# Antibody Fv variants against a putative Se/S carrier protein-like domain

The target is a putative Se/S carrier protein-like domain-containing protein from Eubacteriales.

Target sequence: MDKYYILTFQNTLGAINGESTLKERKMKIEIMPTPTSITKSCGISIKVKNEDIDEIKKLASENKINIKNVYFKDDYGYKICEF

Starting Fv, numbered sequentially along each chain: VH: QVQLQESGPGLVKPSETLSLTCTVSGFSLSDHDGHWVRQAPGKGLEWLGVINSDGDPDYNTPFTSRLTISVDTSKNQFSLKLSSVTAADTAVYYCARLLDYDGEHWGQGTLVTVSS VL: EIVLTQSPDFQSVTPKEKVTITCRASQSVRKNLHWYQQKPDQSPKLLIKHVSTLQSGIPSRFSGSGSGTDFTLTINSLEAEDAATYYCQQTNSQTVTFGQGTKLEIK

Predicted structure:
């Protein structure tokens, strides 16, 4: 049972900016291919820890990271999150 | 082996449309973005834009009215069209996979001359 | 629009010496600053990603530092093959920008 959040981006520019922003905040992140079940996004996604999601929401609200969507992985697949 | 190859006419007349194709091998454009960058002779690098696997482009601001980038994932190709060209558009044009999780790769570049 | 200004435009350097190239951004790019090397008639090559992350196959004499608006590329002991033009690049905005370039020649 593997549950986690991923951040998706419009293109690689957003993903690279996101990676830099989250690493600057000393978050442990994993760069991964965007799951094939998720469309309308670039091929790079960032897996993040559940404990960091509230800070990531704050960064997005401050326009410091250009996230397209946030997904939560559960037993049924990827579910888009209100962000 | 990852390879990107630019192709298209090397000479374009002023006011016409510059059209280039990048043919990609060694990776799939259904999984990666394609970028266009140019360099005028003796000048620096200028990013033109990017297209994602869903065909959604983002353009450098000065080019938004003249530039179209498109992708055909079934042919593993992406393309550039720059309308209403002038001598200022003379440059080496590169296609590239920039800052990618599977590495960065550039085409060899192709010189396009805009001449009356 | 974010403008990157490099210094110097040109530098002639003796082998084995330390080289410093600077890049100043017109507004903060945080750590979204990268360095490229381009030799004559070749495509650009990524040297350093996110200020200081050295890319695979790039010699350890290359290093980067900085944050915000002021960034430095350092070549600690110059070698003949380092003669090239160097560009900084930012990805902090919706657009990519390159600096104007620094041409490095060997004395």
């Amino acid at each position: 049972m593997d549950k986690y959040y991923i951040l998706t981006f419009q293109n690689t520019l957003g993903a690279i900016n996101g990676e830099s922003t989250l690493k600057e905040r000393k978050m442990k992140i994993e760069i991964m291919p965007t799951p094939t079940s998720i469309t309308k996004s670039c091929g790079i996604s960032i897996k993040v820890k559940n404990e960091d999601i509230d800070e990531i929401k704050k960064l997005a609200s401050e326009n410091k990271i250009n996230i397209k969507n946030v997904y939560f992985k559960d037993d049924y697949g990827y579910k888009i999150c209100e962000f | 082996q990852v390879q990107l190859q630019e192709s298209g006419p090397g000479l374009v007349k002023p006011s016409e449309t510059l059209s280039l194709t990048c043919t990609v091998s060694g990776f799939s454009l259904s999984d990666h973005d394609g970028h266009w960058v140019r360099q005028a002779p003796g000048k620096g690098l200028e990013w033109l834009g990017v297209i994602n696997s869903d065909g959604d482009p983002d353009y450098n601001t000065p080019f938004t009215s003249r530039l179209t980038i498109s992708v055909d994932t079934s042919k593993n190709q992406f393309s550039l069209k720059l309308s209403s060209v002038t001598a200022a558009d003379t440059a080496v044009y590169y296609c590239a996979r920039l800052l990618d999780y599977d590495g960065e790769h550039w085409g060899q570049g192709t010189l396009v001359t805009v001449s009356s | 629009e974010i403008v990157l200004t490099q210094s110097p435009d040109f530098q002639s350097v003796t082998p084995k010496e330390k080289v410093t190239i600077t890049c100043r951004a017109s507004q903060s790019v945080r750590k979204n600053l990268h360095w490229y090397q381009q030799k004559p008639d070749q495509s650009p090559k990524l040297l350093i990603k996110h200020v200081s992350t050295l890319q695979s196959g790039i010699p350890s004499r290359f290093s980067g530092s900085g944050s915000g608006t002021d960034f430095t590329l350092t070549i600690n002991s110059l070698e003949a093959e380092d003669a090239a033009t160097y560009y900084c690049q930012q990805t902090n905005s919706q657009t990519v920008t390159f600096g104007q370039g620094t041409k490095l020649e060997i004395k």

All structures and outcomes here are computed predictions, with no affinity measurements behind them.

## Mutant 1

Heavy-chain L98P with light-chain R30G scores below the starting design and yields no reliable pose. Light-chain Arg30 hydrogen-bonds to target Asn17, Thr21 and the Lys64 backbone, which glycine has no side chain to reach. Heavy-chain Leu98 only grazes target Thr12, but proline could distort the base of CDR-H3.

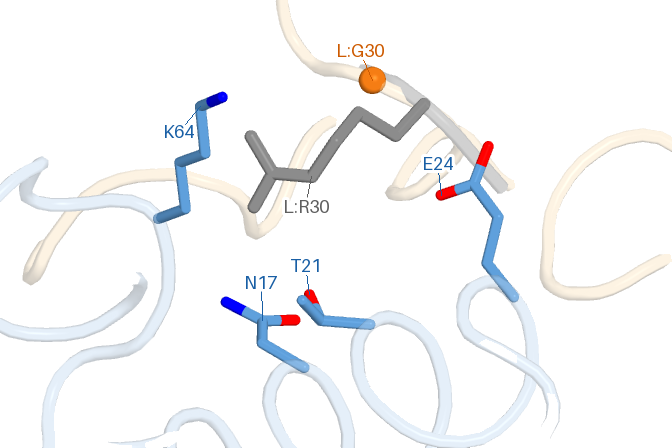
Light-chain R30G near target Asn17, Thr21, Glu24 and Lys64, with the old side chain gray, the new residue orange and the target blue. Each close-up shows one of several predicted models, with close polar atoms joined by dashes; the text goes by what most predictions agree on, which may be fewer bonds.

## Mutant 2

The calculation strongly disfavors heavy-chain D31S/D33S. Asp33 rests against target Asn11 and Thr12 and hydrogen-bonds to the Thr12 backbone, whereas Asp31 merely brushes target Gly43. The mutant cannot be placed with confidence; serine at position 33 may be too short to keep the backbone bond.

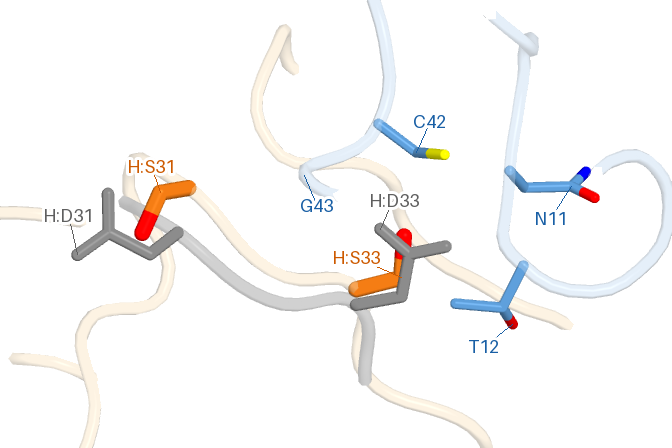
Heavy-chain D31S/D33S overlaid on the earlier pose, with target Asn11, Thr12, Cys42 and Gly43.

## Mutant 3

Heavy-chain N52H/D54S scores far below the starting design. Both original residues hydrogen-bond to the backbone of target loops, Asn52 at Gln10 and Asp54 at Lys40 and Ser41. A bulkier ring and a shorter side chain may miss these partners, although no dependable pose is available to show it.

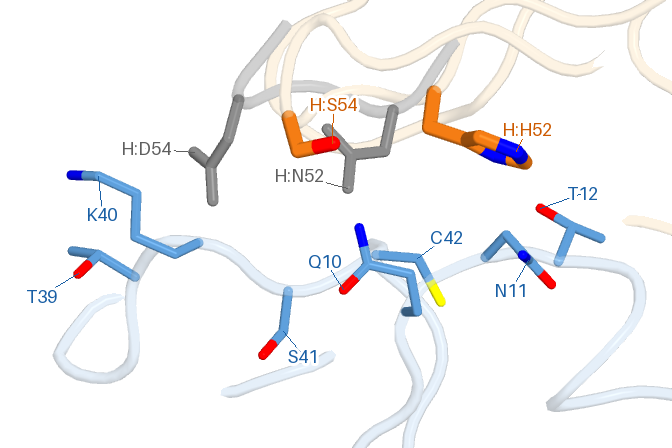
Heavy-chain N52H/D54S beside target Gln10 to Thr12 and Thr39 to Cys42.

## Mutant 4

Light-chain H50Y/T91R is strongly disfavored, and its binding mode is unresolved. His50 lies against Ile16, Glu19 and Ser20 of a target helix and bonds to the Ile16 backbone. Thr91 lightly contacts target Leu13, Ile16 and Asn17. Two larger side chains plausibly crowd this helix face.

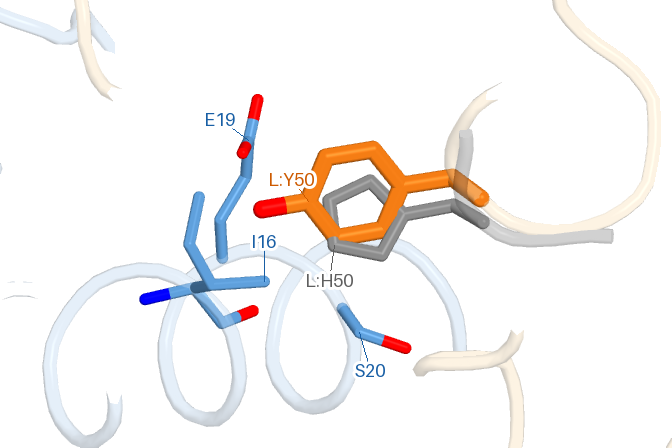
Light-chain H50Y overlaid on the earlier pose, with target Ile16, Glu19 and Ser20.

## Mutant 5

Heavy-chain D54E/L99M scores above the starting design and is carried forward. Glu54, one methylene longer than aspartate, trades bonds to the target Lys40 and Ser41 backbone for a hydrogen bond to Thr39 and a salt bridge with Lys68. Met99 packs against target Leu13, whereas leucine meets Ile16. Elsewhere, heavy-chain Tyr101 gains a bond to target Glu19, and the light-chain Thr91 backbone replaces light-chain Asn32 in bonding to target Asn17. Longer reach may help at either substituted position.

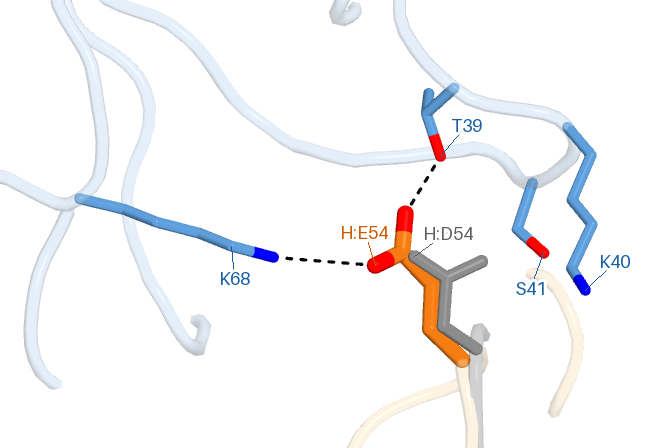
Heavy-chain D54E with target Thr39, Lys40, Ser41 and Lys68.

## Mutant 6

Heavy-chain S53L with light-chain T91Y scores far below the best design so far, mutant 5. Thr91 sits against target Leu13, its backbone bonded to Asn17, while Ser53 skims target Ser41 and Cys42. No convincing complex emerges, perhaps because one or both sites lack room for added bulk.

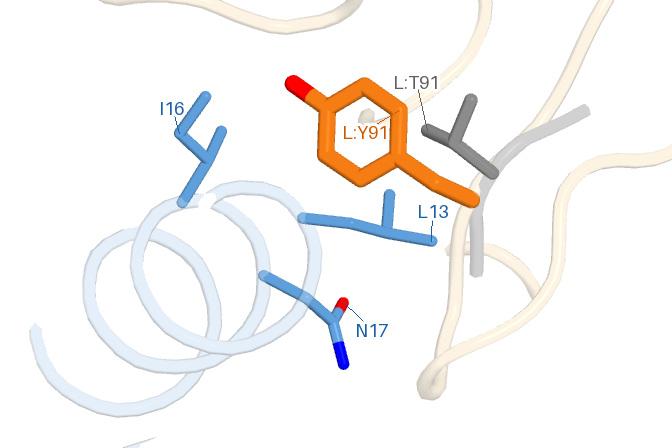
Light-chain T91Y with target Leu13, Ile16 and Asn17.

## Mutant 7

Heavy-chain D56N/M99Q/D100V with light-chain N92R is strongly disfavored relative to mutant 5. In a shifted pose, neutral Asn56 loses the salt bridge to target Lys68, and polar Gln99 leaves target Leu13. Val100 gains nonpolar contact with target Ile31 and Ile44, while Arg92, like asparagine before it, hardly reaches target Asn17. The new packing apparently fails to offset the losses, which include the bond from heavy-chain Tyr101 to target Glu19.

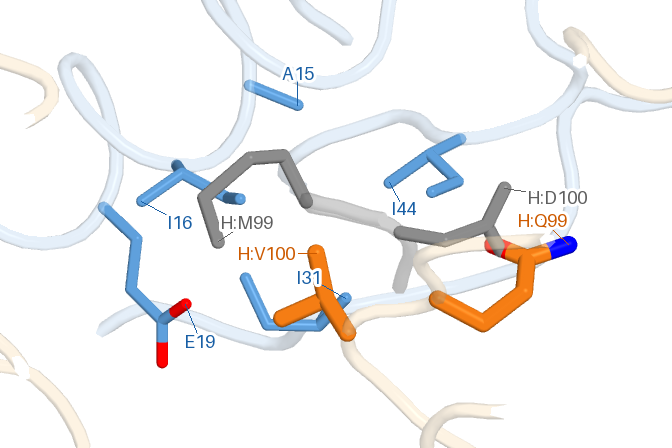
Heavy-chain M99Q/D100V near target Ile16, Glu19, Ile31 and Ile44, with the old binder overlaid on the new pose.

## Mutant 8

Heavy-chain S30K/E54D with light-chain R30G/Q94E scores far below mutant 5 and has no trustworthy pose. The substitutions shorten heavy-chain Glu54, the partner of target Thr39 and Lys68, and remove the light-chain arginine bonded to target Thr21. They also add charges near target Ser41 and Asn66. These effects cannot be separated.

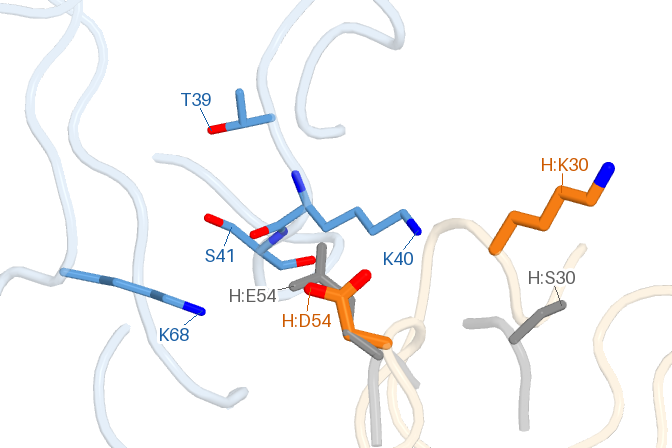
Heavy-chain S30K/E54D with target Thr39, Lys40, Ser41 and Lys68.

## Mutant 9

Heavy-chain D33E/D56E is favored by the calculation over mutant 5 and becomes the best design so far. Glu33 preserves the aspartate's contacts with target Asn11 and Thr12. Glu56 keeps the salt bridge to target Lys68 and adds packing against Gln10. Heavy-chain Trp47 and Met99 gain contact with target Leu13 and Ile16 respectively, although heavy-chain Tyr101 loses target Thr12, Ile16 and Glu19. The longer acids may let neighbors settle while their own polar bonds hold.

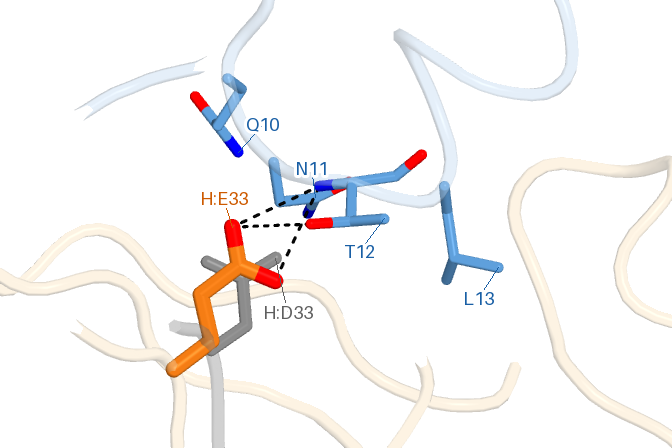
Heavy-chain D33E with target Gln10, Asn11, Thr12 and Leu13.

## Mutant 10

Heavy-chain D31F/P57R scores far below mutant 9, with no well-defined complex. The Pro57 backbone hydrogen-bonds to target Gln10, and losing the rigid ring may loosen that part of CDR-H2. Asp31 makes only marginal contact with target Cys42, so its contacts say little about the effect of phenylalanine.

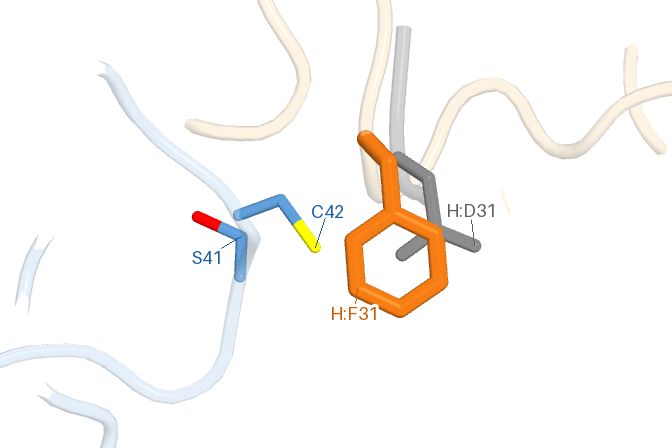
Heavy-chain D31F overlaid on the earlier pose, with target Ser41 and Cys42.

## Mutant 11

Heavy-chain D58Q/Y101V with light-chain R30N/S93N scores above mutant 9, and all four substitutions are carried forward. The pose shifts. Gln58 keeps a hydrogen bond to target Asn11 and packs against Gln10 instead of bonding to it. Val101 meets target Ile16, whereas tyrosine lies on Ile44.

Light-chain Asn30 gives up the arginine's contacts with target Ser20, Thr21 and Glu24 for a bond to the Asn63 backbone and packing against Lys64. Asn93 only brushes target Asn66. Heavy-chain His35 replaces Trp47 against target Leu13, and heavy-chain Glu54 loses its salt bridge. The gain may reflect the overall repositioning more than any single contact.

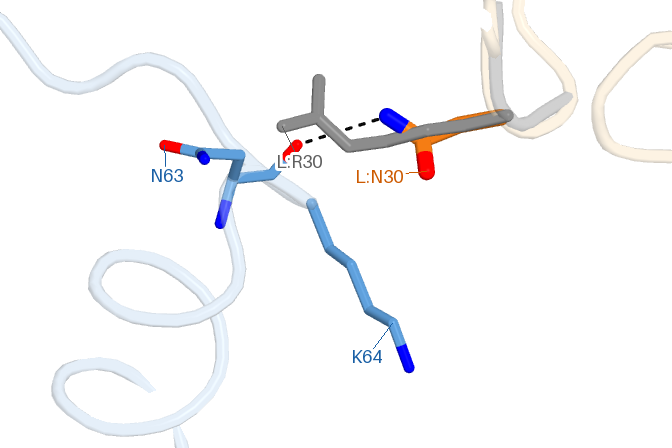
Light-chain R30N near target Asn63 and Lys64, with the old binder overlaid on the new pose.

## Mutant 12

Heavy-chain Q58N with light-chain N30R/K31N/Q94N is disfavored relative to the best design so far, mutant 11. As the pose moves, Arg30 bonds to target Asn17, Thr21 and Glu24, but Asn31 loses the lysine's salt bridge to Glu24. Asn58 and Asn94 both lose bonds to target Asn11, the latter bonding to the Gly14 backbone instead. Shortening the two glutamines may loosen the fit around that target loop.

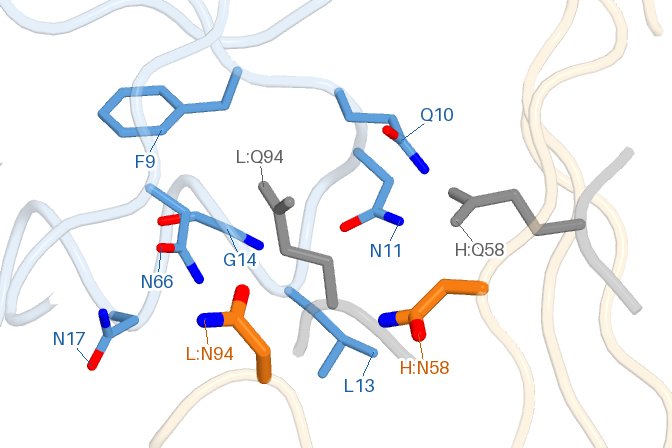
Light-chain Q94N and heavy-chain Q58N with target Gln10, Asn11, Leu13, Gly14 and Asn66.

## Mutant 13

The calculation strongly disfavors heavy-chain E33R with light-chain N92D and finds no reliable pose. Glu33 hydrogen-bonds to both the side chain and backbone of target Thr12. Arginine, a larger residue and a hydrogen-bond donor, probably cannot stand in for that acceptor. Asn92 bonds to target Asn66 through its own backbone, so the effect of aspartate is less clear.

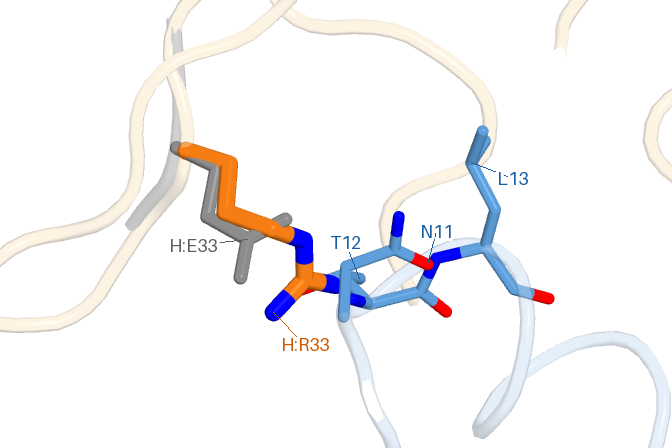
Heavy-chain E33R overlaid on the earlier pose, with target Asn11, Thr12 and Leu13.

## Mutant 14

Heavy-chain V50S/M99F scores far below mutant 11. Phe99 retains contact with target Leu13 and adds Ile16, while Ser50 loses the valine's slight contact with target Asn11. The pose shifts, separating heavy-chain His35, Glu54 and Gln58 from their interactions with target Leu13, Thr39 and Gln10 respectively. The rigid ring may gain local packing at the expense of the wider fit, though V50S could also contribute.

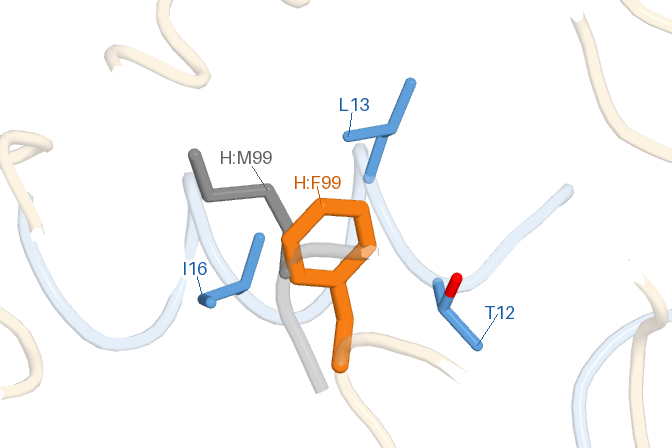
Heavy-chain M99F with target Thr12, Leu13 and Ile16.

## Mutant 15

Heavy-chain Q58N with light-chain N30R scores below mutant 11. In a shifted pose, Asn58 loses the bond to target Asn11, and Arg30 leaves target Asn63 and Lys64 for Asn17, Ser20, Thr21 and a salt bridge with Glu24. This pair is thus unfavorable even without the other substitutions of mutant 12, and a new salt bridge does not ensure a gain.

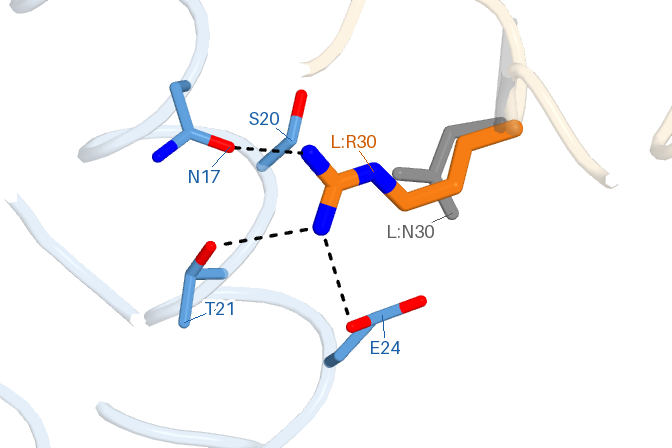
Light-chain N30R near target Asn17, Ser20, Thr21 and Glu24, with the old binder overlaid on the new pose.

## Mutant 16

Heavy-chain E54D/M99F with light-chain K31S/N92S is strongly disfavored. Asp54 loses the hydrogen bonds to target Thr39 and Ser41. Ser31 exchanges the salt bridge to target Glu24 for hydrogen bonds, and Ser92 no longer bonds to target Asn66. Phe99 again spans target Leu13 and Ile16 in a shifted pose where heavy-chain His35 leaves Leu13. That recurrence casts suspicion on phenylalanine without isolating it.

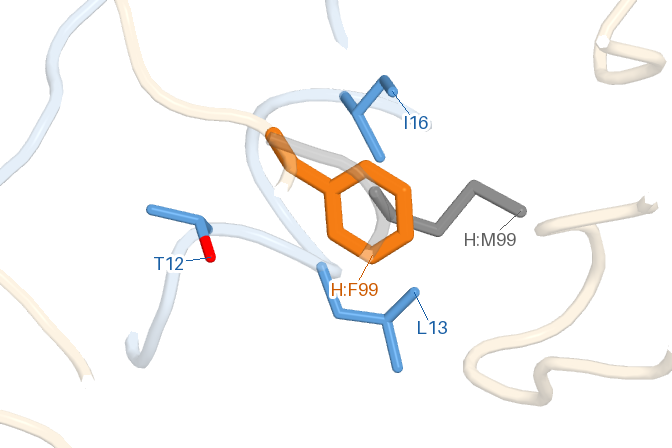
Heavy-chain M99F beside target Thr12, Leu13 and Ile16.

## Mutant 17

Heavy-chain E33Q with light-chain T91Y scores below mutant 11 and adopts a different pose. Gln33 lies against target Met1 and Tyr76 instead of Asn11 and Thr12. Tyr91 engages target Asp74, Gly77 and Tyr78 instead of Asn17. The move suggests that the original site accommodates this pair poorly.

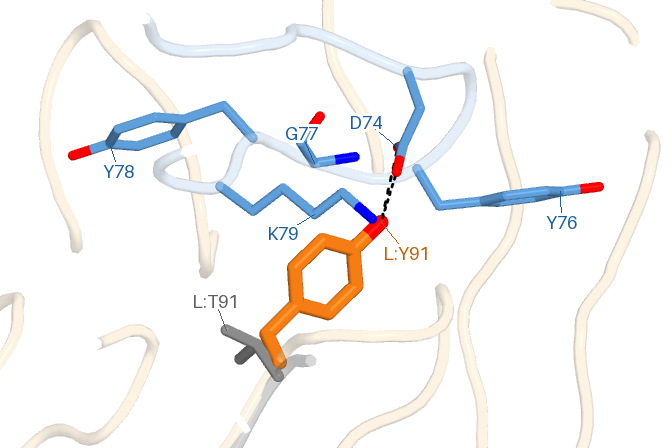
Light-chain T91Y near target Asp74, Tyr76, Gly77 and Tyr78, with the old binder overlaid on the new pose.

## Overall design and target preferences

Mutant 11 is the best design overall, scoring far above the start with a confidently predicted interface. It carries heavy-chain D33E/D54E/D56E/D58Q/L99M/Y101V and light-chain R30N/S93N.

Final Fv: VH: QVQLQESGPGLVKPSETLSLTCTVSGFSLSDHEGHWVRQAPGKGLEWLGVINSEGEPQYNTPFTSRLTISVDTSKNQFSLKLSSVTAADTAVYYCARLMDVDGEHWGQGTLVTVSS VL: EIVLTQSPDFQSVTPKEKVTITCRASQSVNKNLHWYQQKPDQSPKLLIKHVSTLQSGIPSRFSGSGSGTDFTLTINSLEAEDAATYYCQQTNNQTVTFGQGTKLEIK

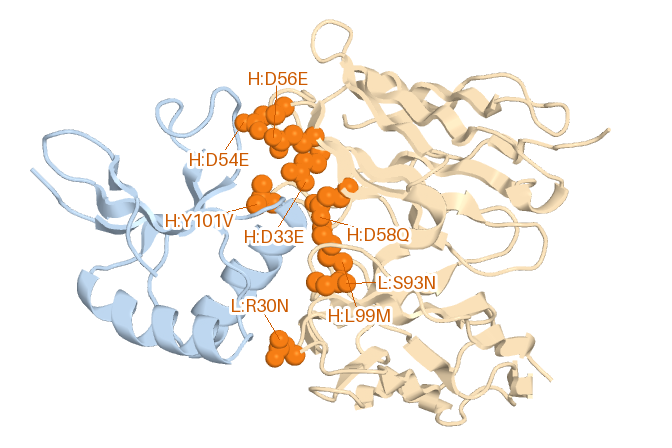
The whole final complex, with the target pale blue, the binder pale orange and side chains that differ from the start as orange spheres.

The predictions favor a binder that covers target Leu13 and Ile16 with moderately sized side chains and surrounds them with polar bonds. Heavy-chain His35, Met99 and Val101 and light-chain His50 supply that cover. Along the target loops, the favored heavy-chain residues are long hydrogen-bond acceptors: Glu33 for target Thr12, Glu54 for Thr39 and Ser41, and Gln58 for Asn11. On the light chain, compact Thr91 bonds to target Asn17, neutral Asn30 meets target Asn63 and Lys64, basic Lys31 pairs with target Glu24, and Gln94 lies against target Gly14 and Asn66.

Because substitutions are tested in groups, preferences at single positions remain inferences. With that limit, the predictions argue against bulky residues at light-chain 91, glycine at light-chain 30, losing the acid at heavy-chain 33, shortening heavy-chain 54 or 58, and placing a polar or aromatic residue at heavy-chain 99.